# Fitting a minibinder to a MOSC domain-containing protein

The surface this binder covers is a strand edge flanked by charged side chains, with an aromatic loop on one side and a partly hydrophobic patch of helix and loop on the other. It belongs to a MOSC domain-containing protein from the Terrabacteria group. Every structure and binding outcome described here is computed rather than measured.

Target sequence: MNGKLEHIHIAPSAGSPMQSLPSVEAVAGVGLTGDRYARREGFWKEDGEESRDVTLIEAEEIERLAAEAGIELGPGDSRRNLTTRGIRLNELVGKEFWIGSVLARATEVCEPCTHLVALTGKPVIKPLTHRGGLRADLLSSGRINLGDAVRVKA

Starting binder, 64 residues: MIEIDYGILRAYIEAVARYRLRVEVRYADTGEFVFLFSIDLTPSDTPATIMRHLKIFLEPLNKR

Structure prediction before any mutation:
């Protein structure tokens, strides 16, 4: 099953507004250029930390949140970098996948947290439980563009 | 790493960053893998708020 990239968002610092972009540079082991997570240092690697280069969410889950819980989130309000359509992100955990020409590896589901509640002012924890998106490491570098295919590396 | 029991589940919790926990969930009786997730924290989170949210995330998995 092949998905498509519908939105790209970055934030230069924690708590700052997410910025919508038509394309972004992905840097292996670092993240998305300009994003707050791309500036992470190796401090946490000594504690067994894996890279946390990029976050993704399904547009379908944002739509489901509105339809089933009455909670409206705009494209960037999820605080995730990449919004996809047509692919079940949770099924990617432990697998490598393509974001356009960029190779990534899905590490775990990214649950909603109190920070997301504070930023949105909305009670998203329960309705987004197990649906809050995916965290992935970037394994290669390249430019990611809106409309890029998102697909499992078979 | 911290291990907790929750009904039929056992959760293995590791701090992977100052403000991030990684949680691996298995069935307590068989050790079979169930789910893997992370939680981002804020400086305002306490052990109590963290446990409350962990229970929210674990409860839907607490069934066969």
């Amino acid at each position: 099953m092949n998905g498509k990239l519908e939105h790209i968002h970055i934030a230069p610092s924690a708590g700052s507004p997410m910025q919508s972009l038509p394309s972004v540079e992905a840097v292996a082991g670092v993240g998305l250029t300009g994003d707050r997570y791309a500036r992470r240092e190796g401090f946490w690697k000594e504690d067994g930390e894996e890279s946390r280069d990029v976050t993704l969410i399904e547009a379908e889950e944002i739509e489901r949140l509105a339809a089933e819980a009455g909670i409206e989130l705009g494209p960037g309000d999820s605080r995730r970098n990449l919004t996809t359509r047509g692919i079940r992100l949770n099924e990617l955990v432990g697998k490598e996948f393509w974001i356009g020409s960029v190779l990534a590896r899905a590490t775990e589901v990214c649950e909603p947290c109190t920070h997301l509640v504070a930023l949105t002012g909305k009670p998203v924890i329960k309705p987004l439980t197990h649906r809050g998106g995916l965290r992935a490491d970037l394994l290669s570098s390249g430019r990611i563009n809106l409309g890029d295919a998102v697909r499992v590396k078979a | 790493m911290i291990e907790i029991d929750y009904g039929i589940l056992r959760a293995y919790i590791e701090a992977v960053a100052r403000y991030r926990l990684r949680v691996e969930v298995r069935y307590a009786d068989t050790g079979e893998f169930v789910f893997l997730f992370s939680i981002d924290l804020t400086p305002s989170d306490t052990p109590a708020t963290i446990m409350r949210h962990l229970k929210i995330f674990l409860e839907p998995l607490n069934k066969r």

The binder's fourth strand pairs with the target through backbone hydrogen bonds to target V109 and E111, while binder D40 forms a salt bridge with target R135. The binder's helix rests against target I125, K126 and H130, and its loops reach target W44, T114 and H115. Each round edits the parent, meaning the best design so far.

## Round 1

The edits are R20→Y, L36→R and S38→W. Binder R20 lies against target R135, despite their like charges. L36 and S38 make the strand pairing and touch target E108, and S38 also hydrogen-bonds to R135.

Predicted binding is greatly reduced, and the variant cannot be placed reliably. Tryptophan may be too large for the serine's space, though any of the edits could be responsible.

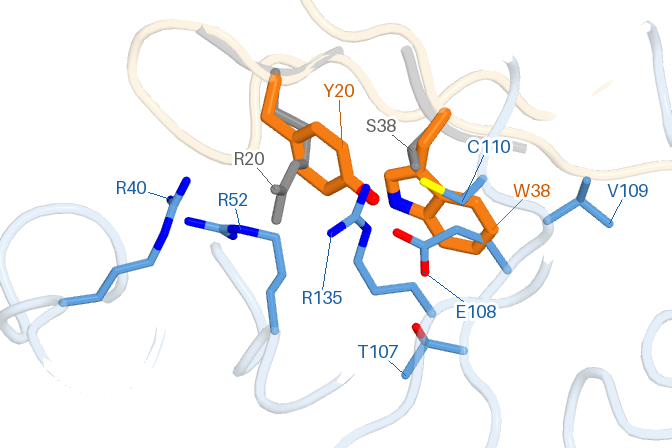
S38→W and R20→Y laid onto the parent's pose near target E108 and R135, with old side chains gray, new ones orange and target residues blue. Each close-up shows one of several predicted models, with close polar atoms joined by dashes; some don't hold up in repeat predictions, and the text doesn't count them.

## Round 2

Next come V16→Q, S38→N and F57→K. V16 grazes target W44 and E49, S38 sits in the paired strand, and the helix residue F57 nestles among target E111, P112, I125 and T129.

The combination is predicted to weaken binding sharply, leaving no dependable pose. Putting a charge where an aromatic ring was packed is a plausible cause.

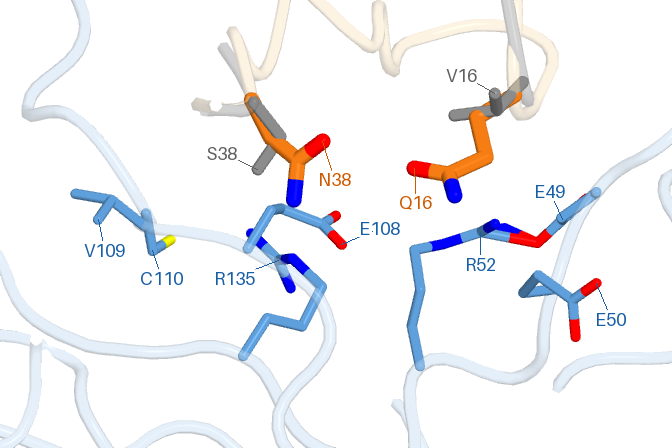
S38→N and V16→Q on the parent's pose, with target E49, E108 and R135.

## Round 3

V16→H changes the second-strand residue that skims target W44 and E49. D45→E lengthens a loop acid that hydrogen-bonds to target T114.

Predicted binding is improved, and this design becomes the parent. H16 only brushes target E49, while E45 keeps the hydrogen bond and also packs against T114. The extra reach may help, but neither edit is tested alone.

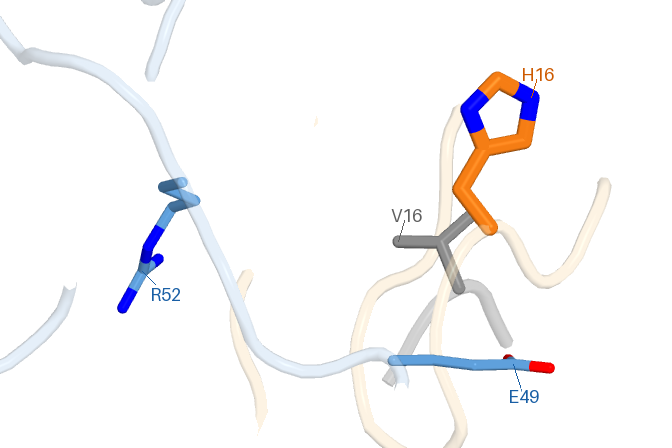
V16→H beside target E49 and R52.

## Round 4

This round pairs S38→F with P43→H. In the parent, S38 hydrogen-bonds to target E108 and R135, and P43 rests on target F43 and W44.

A large loss of predicted binding follows, with no trustworthy placement. Phenylalanine adds bulk and lacks serine's hydroxyl, which probably suits those charged neighbours poorly.

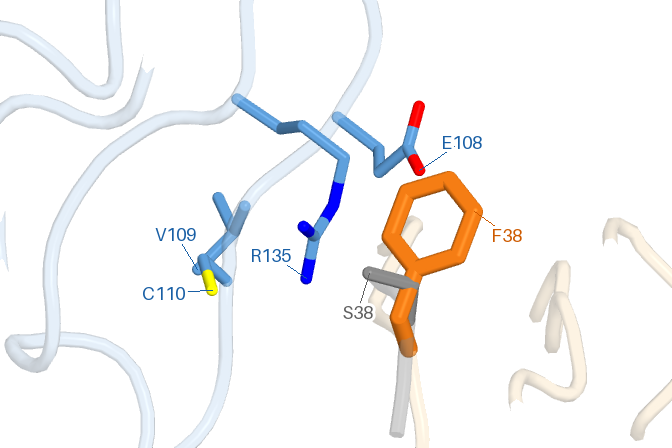
S38→F on the parent's pose, among target E108, V109 and R135.

## Round 5

F35→R replaces a fourth-strand ring lying on target V109 and H130, and E45→Q neutralizes the partner of target T114.

Predicted binding falls steeply, and the complex is uncertain. Glutamine can still hydrogen-bond, so the loss of nonpolar packing at 35 is the likelier explanation.

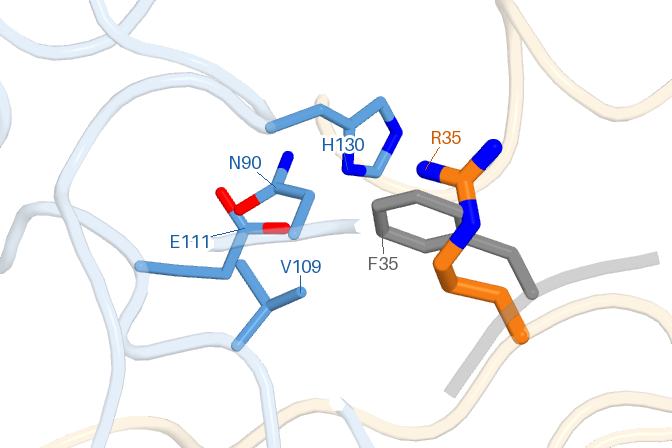
F35→R near target V109, E111 and H130.

## Round 6

Two loop residues change, through Y19→F and S44→N. Y19 leans on target W44, whereas S44 has no lasting target contact.

Predicted binding is essentially unchanged, so the parent stays. F19 still meets target W44 and also touches D47, suggesting that the tyrosine hydroxyl is dispensable.

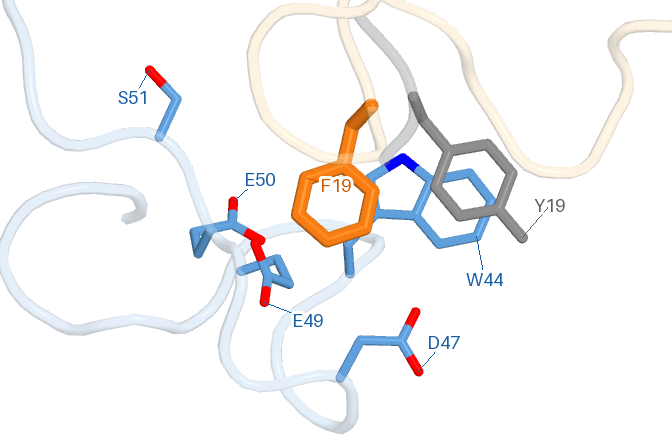
Y19→F beside target W44 and D47.

## Round 7

The strand edits R20→A, F35→L and L36→Q alter the residues touching target R135, the V109 and H130 pair, and E108, respectively.

Together they are predicted to weaken binding severely, and no clear pose emerges. Smaller side chains at 20 and 35 may leave too little packing around the paired strand.

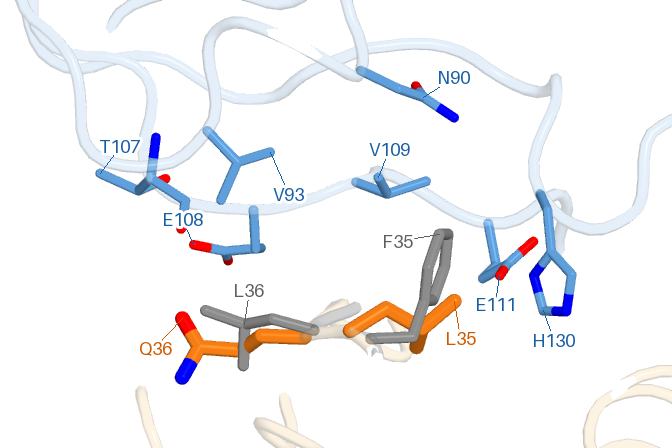
F35→L and L36→Q on the parent's pose, with target E108, V109 and H130.

## Round 8

Y19→T and R20→Y change neighbours that contact target W44 and R135, respectively.

Predicted binding is much reduced, without a reliable model of the contacts. Threonine may be unable to cover the target's tryptophan as a ring does, and losing the arginine could add to the cost.

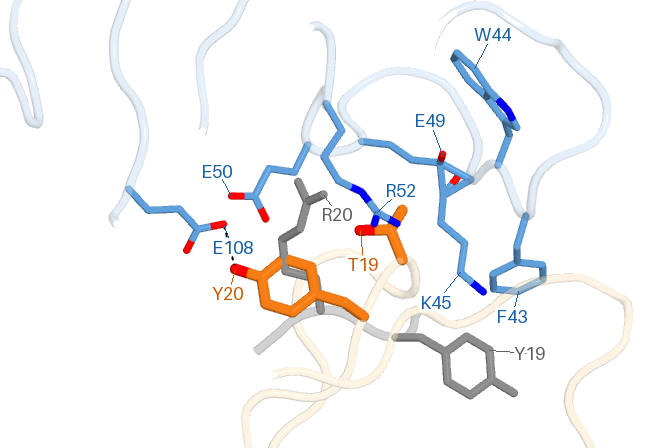
R20→Y and Y19→T near target W44, R52 and E108.

## Round 9

Here the edits are Y19→M, F35→S and T42→F. Y19 touches target W44, and F35 touches target V109 and H130. T42 sits against target F43 and H115 and hydrogen-bonds to T114.

The predicted binding is far weaker, and the binder's position is unresolved. Removing two contacting rings offers one explanation, and crowding at 42 another.

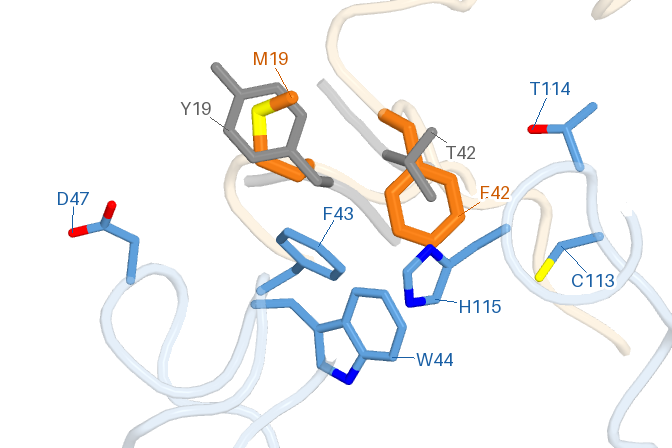
T42→F and Y19→M with target F43, W44 and H115.

## Round 10

R18→F alters a loop residue that just reaches target D47. L36→M alters one that touches target E108 and pairs with V109.

Predicted binding drops markedly. Yet M36 keeps both contacts, and F18 packs against target W44 and D47. The contacts do not explain this loss.

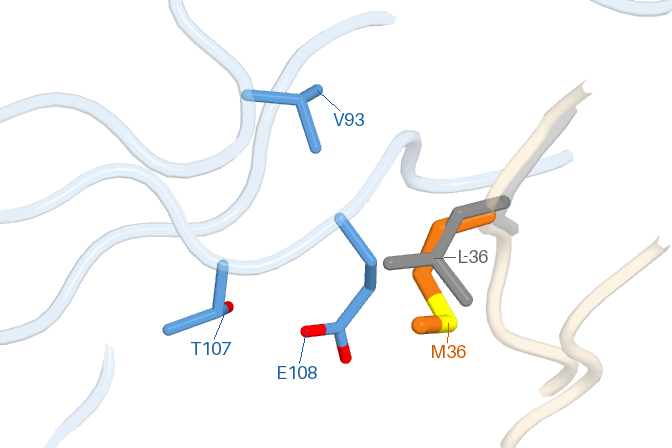
L36→M beside target V93, T107 and E108.

## Round 11

Y19→V, S38→H and L61→T replace the ring on target W44, the serine bonded to target E108 and R135, and a helix leucine on target H130.

These edits are predicted to weaken binding greatly, with no credible pose. Every larger residue tried at 38 has accompanied such a loss, which suggests limited room, although other edits always came along.

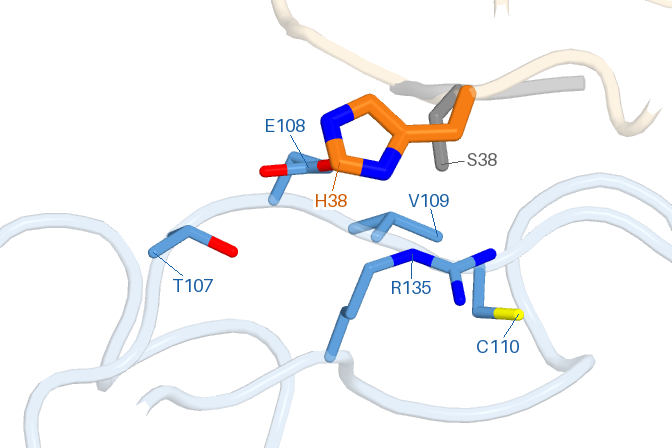
S38→H on the parent's pose, near target E108, C110 and R135.

## Round 12

The edits R20→H and L61→R change the side chains resting on target R135 and H130, respectively.

Predicted binding is heavily reduced, and the docking is uncertain. Target H130 may prefer a nonpolar neighbour to arginine or the earlier threonine, but the effect of H20 cannot be separated.

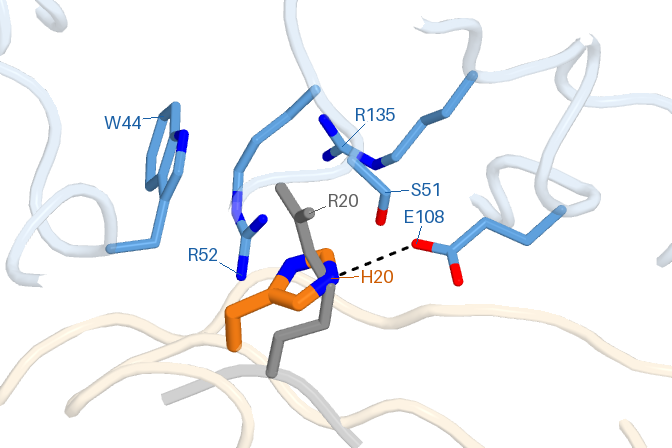
R20→H among target R52, E108 and R135.

## Round 13

H16→V restores valine at a glancing contact with target E49. H53→L changes a helix residue lying against target I125.

The pair is predicted to strengthen binding and is carried forward. L53 packs against both target T114 and I125, and binder D40 regains a contact with target C113. Leucine plausibly suits the hydrophobic isoleucine better than histidine does, while V16 remains peripheral.

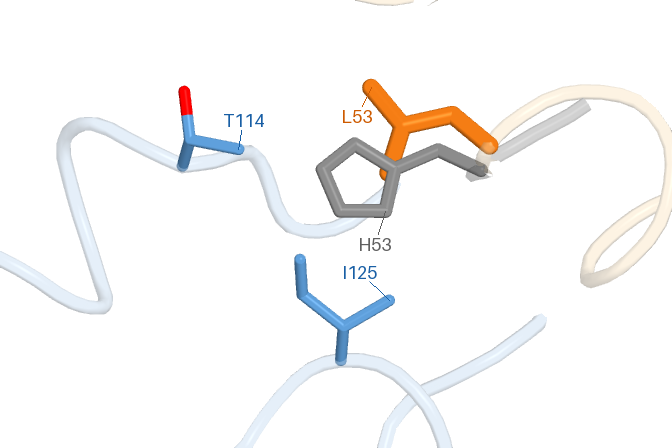
H53→L beside target T114 and I125.

## Round 14

This round combines R18→F, R20→N and S38→G. In the parent, R18 touches target W44, R20 touches target R135, and S38 hydrogen-bonds to target E108 and R135.

Predicted binding is reduced. F18 still contacts W44, and binder N20 and D40 both engage target R52, though D40 leaves C113. G38 preserves the backbone pairing but loses the side-chain hydrogen bonds, which may account for part of the decline.

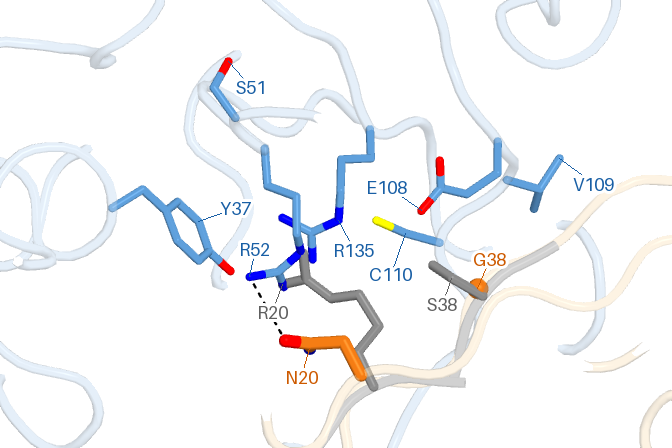
S38→G and R20→N with target R52, E108 and R135.

## Round 15

The edits are V16→A, D40→N and L53→H. V16 grazes target E49, D40 touches target C113 and forms the salt bridge with R135, and L53 covers target T114 and I125.

Predicted binding suffers badly. A16 skims target E50, and H53 keeps the leucine's partners. N40 touches target W44 but holds R135 by only a hydrogen bond. Losing the charge pair and making 53 more polar could both contribute.

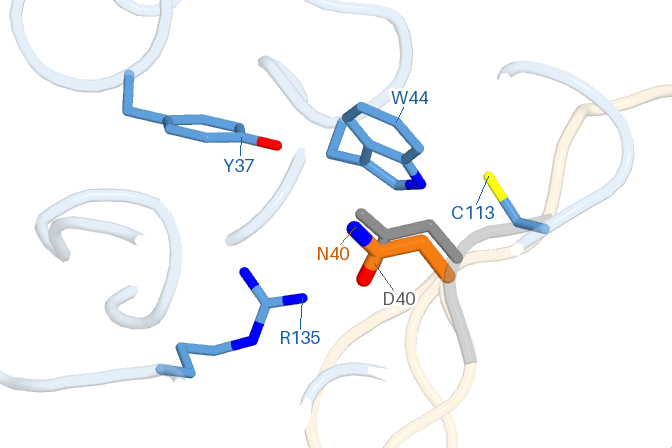
D40→N near target W44, C113 and R135.

## Round 16

T42→P and E45→D edit the loop where T42 meets target H115 and E45 bonds to target T114.

There is little change in predicted binding, and the parent is kept. Both new residues retain those contacts, although binder R18 leaves target W44 and L53 leaves target T114. Either acid appears able to serve at 45.

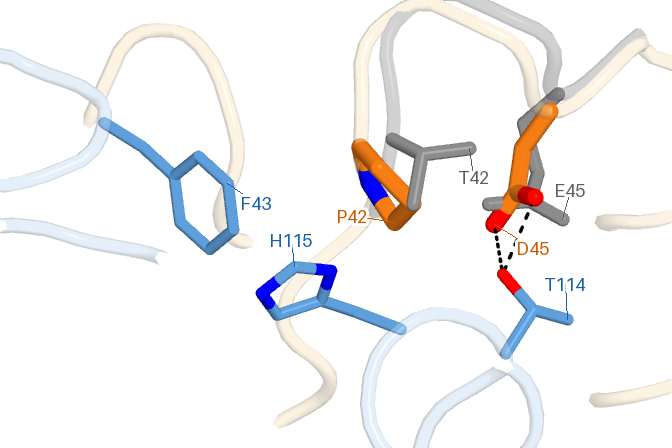
T42→P and E45→D with target F43, T114 and H115.

## Round 17

R18→L changes a contact with target W44. On the helix, L53→Y replaces the leucine on target T114 and I125, and F57→L replaces the ring among target E111, P112, I125 and T129.

Binding is predicted to weaken drastically, and no pose is convincing. Leucine may underfill the space at 57, while tyrosine may fit less well at 53.

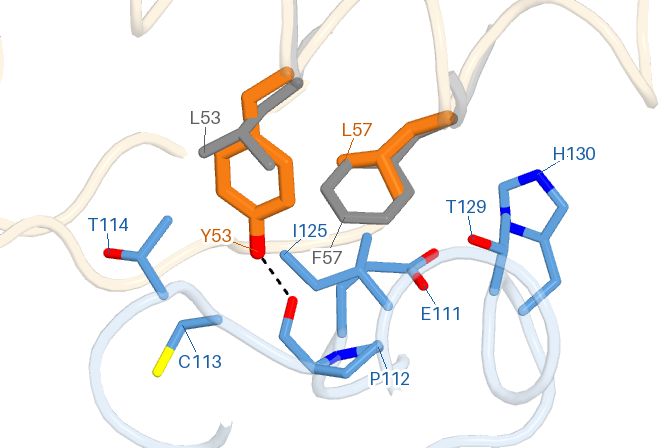
F57→L and L53→Y near target P112, T114, I125 and T129.

## Round 18

E14→R and A17→S alter second-strand residues with no persistent target contact, and E45→D shortens the acid on target T114.

Predicted binding is improved, making this the new parent. R14 stays clear of the target, S17 brushes target E50, and D45 keeps its hold on T114. Elsewhere, binder R20 gains a salt bridge with target E108 and F37 reaches target H130, while binder R18, F35 and L36 lose their packing against target W44, V109 and E108. The benefit may be indirect, through a small shift of the interface.

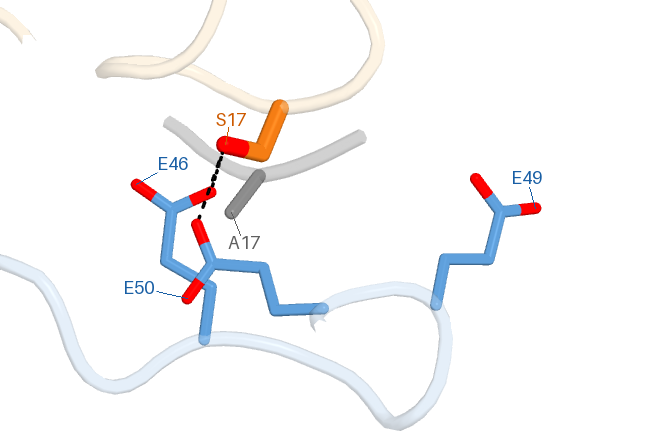
A17→S beside target E46, E49 and E50.

## Round 19

The edits are R20→W, F35→Y and L53→Y. R20 pairs with target E108 near R52 and R135, F35 rests on target H130, and L53 contacts target T114 and I125.

Predicted binding is strongly reduced. W20 spreads across target W44, E50 and R52, Y35 hydrogen-bonds to target E111 and H130, and Y53 keeps the leucine's partners. These contacts apparently cannot offset some other cost, perhaps the lost salt bridge.

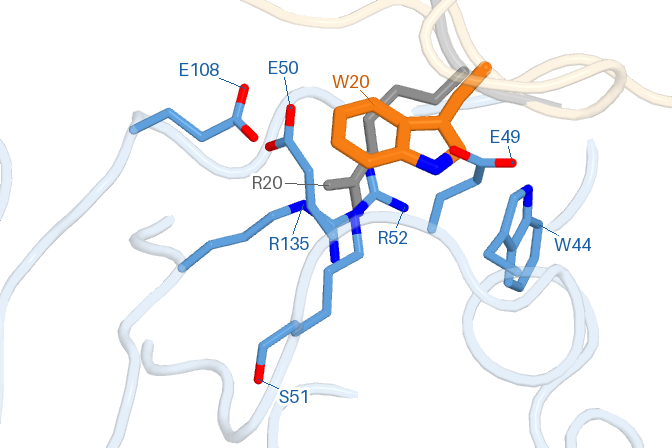
R20→W among target W44, E50, R52 and E108.

## The resulting design

The best design comes from round 18, and its predicted binding is far better than that of the starting binder, with a confidently modelled interface. It carries E14→R, A17→S and H53→L, positions 16 and 45 having returned to their original residues.

Final sequence: MIEIDYGILRAYIRAVSRYRLRVEVRYADTGEFVFLFSIDLTPSDTPATIMRLLKIFLEPLNKR

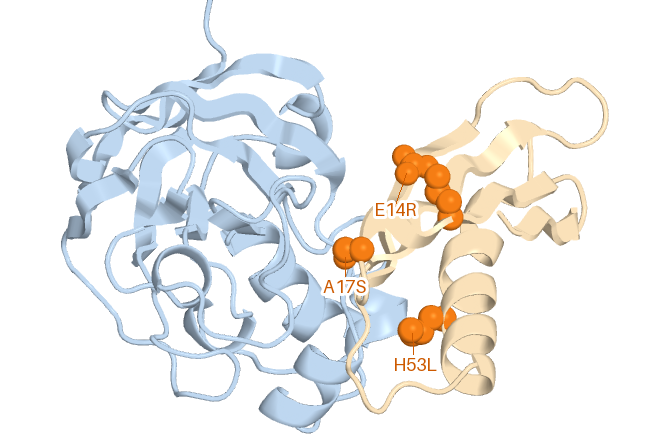
The whole final complex, with the target pale blue, the binder pale orange and side chains that differ from the start as orange spheres.

## What this target wants from a binder

Along the target's charged strands, the predictions favor a small hydrogen-bonding serine at binder position 38 and an arginine at 20, both facing target E108, with an acid at 40 for target R135. On the helix they favor nonpolar side chains: L53, I56 and F57 around target I125, and P60 and L61 on target H130, which binder F35 and F37 also cover. In the loops, they favor an aromatic ring at 19 for target W44 and either acid at 45 for target T114, and they tolerate threonine or proline at 42.

The predictions argue against enlarging S38, replacing R20, neutralizing D40, removing the rings at 19, 35 or 57, and putting polar groups into the hydrophobic contacts. Because every round combines edits, these preferences are inferences from recurring patterns.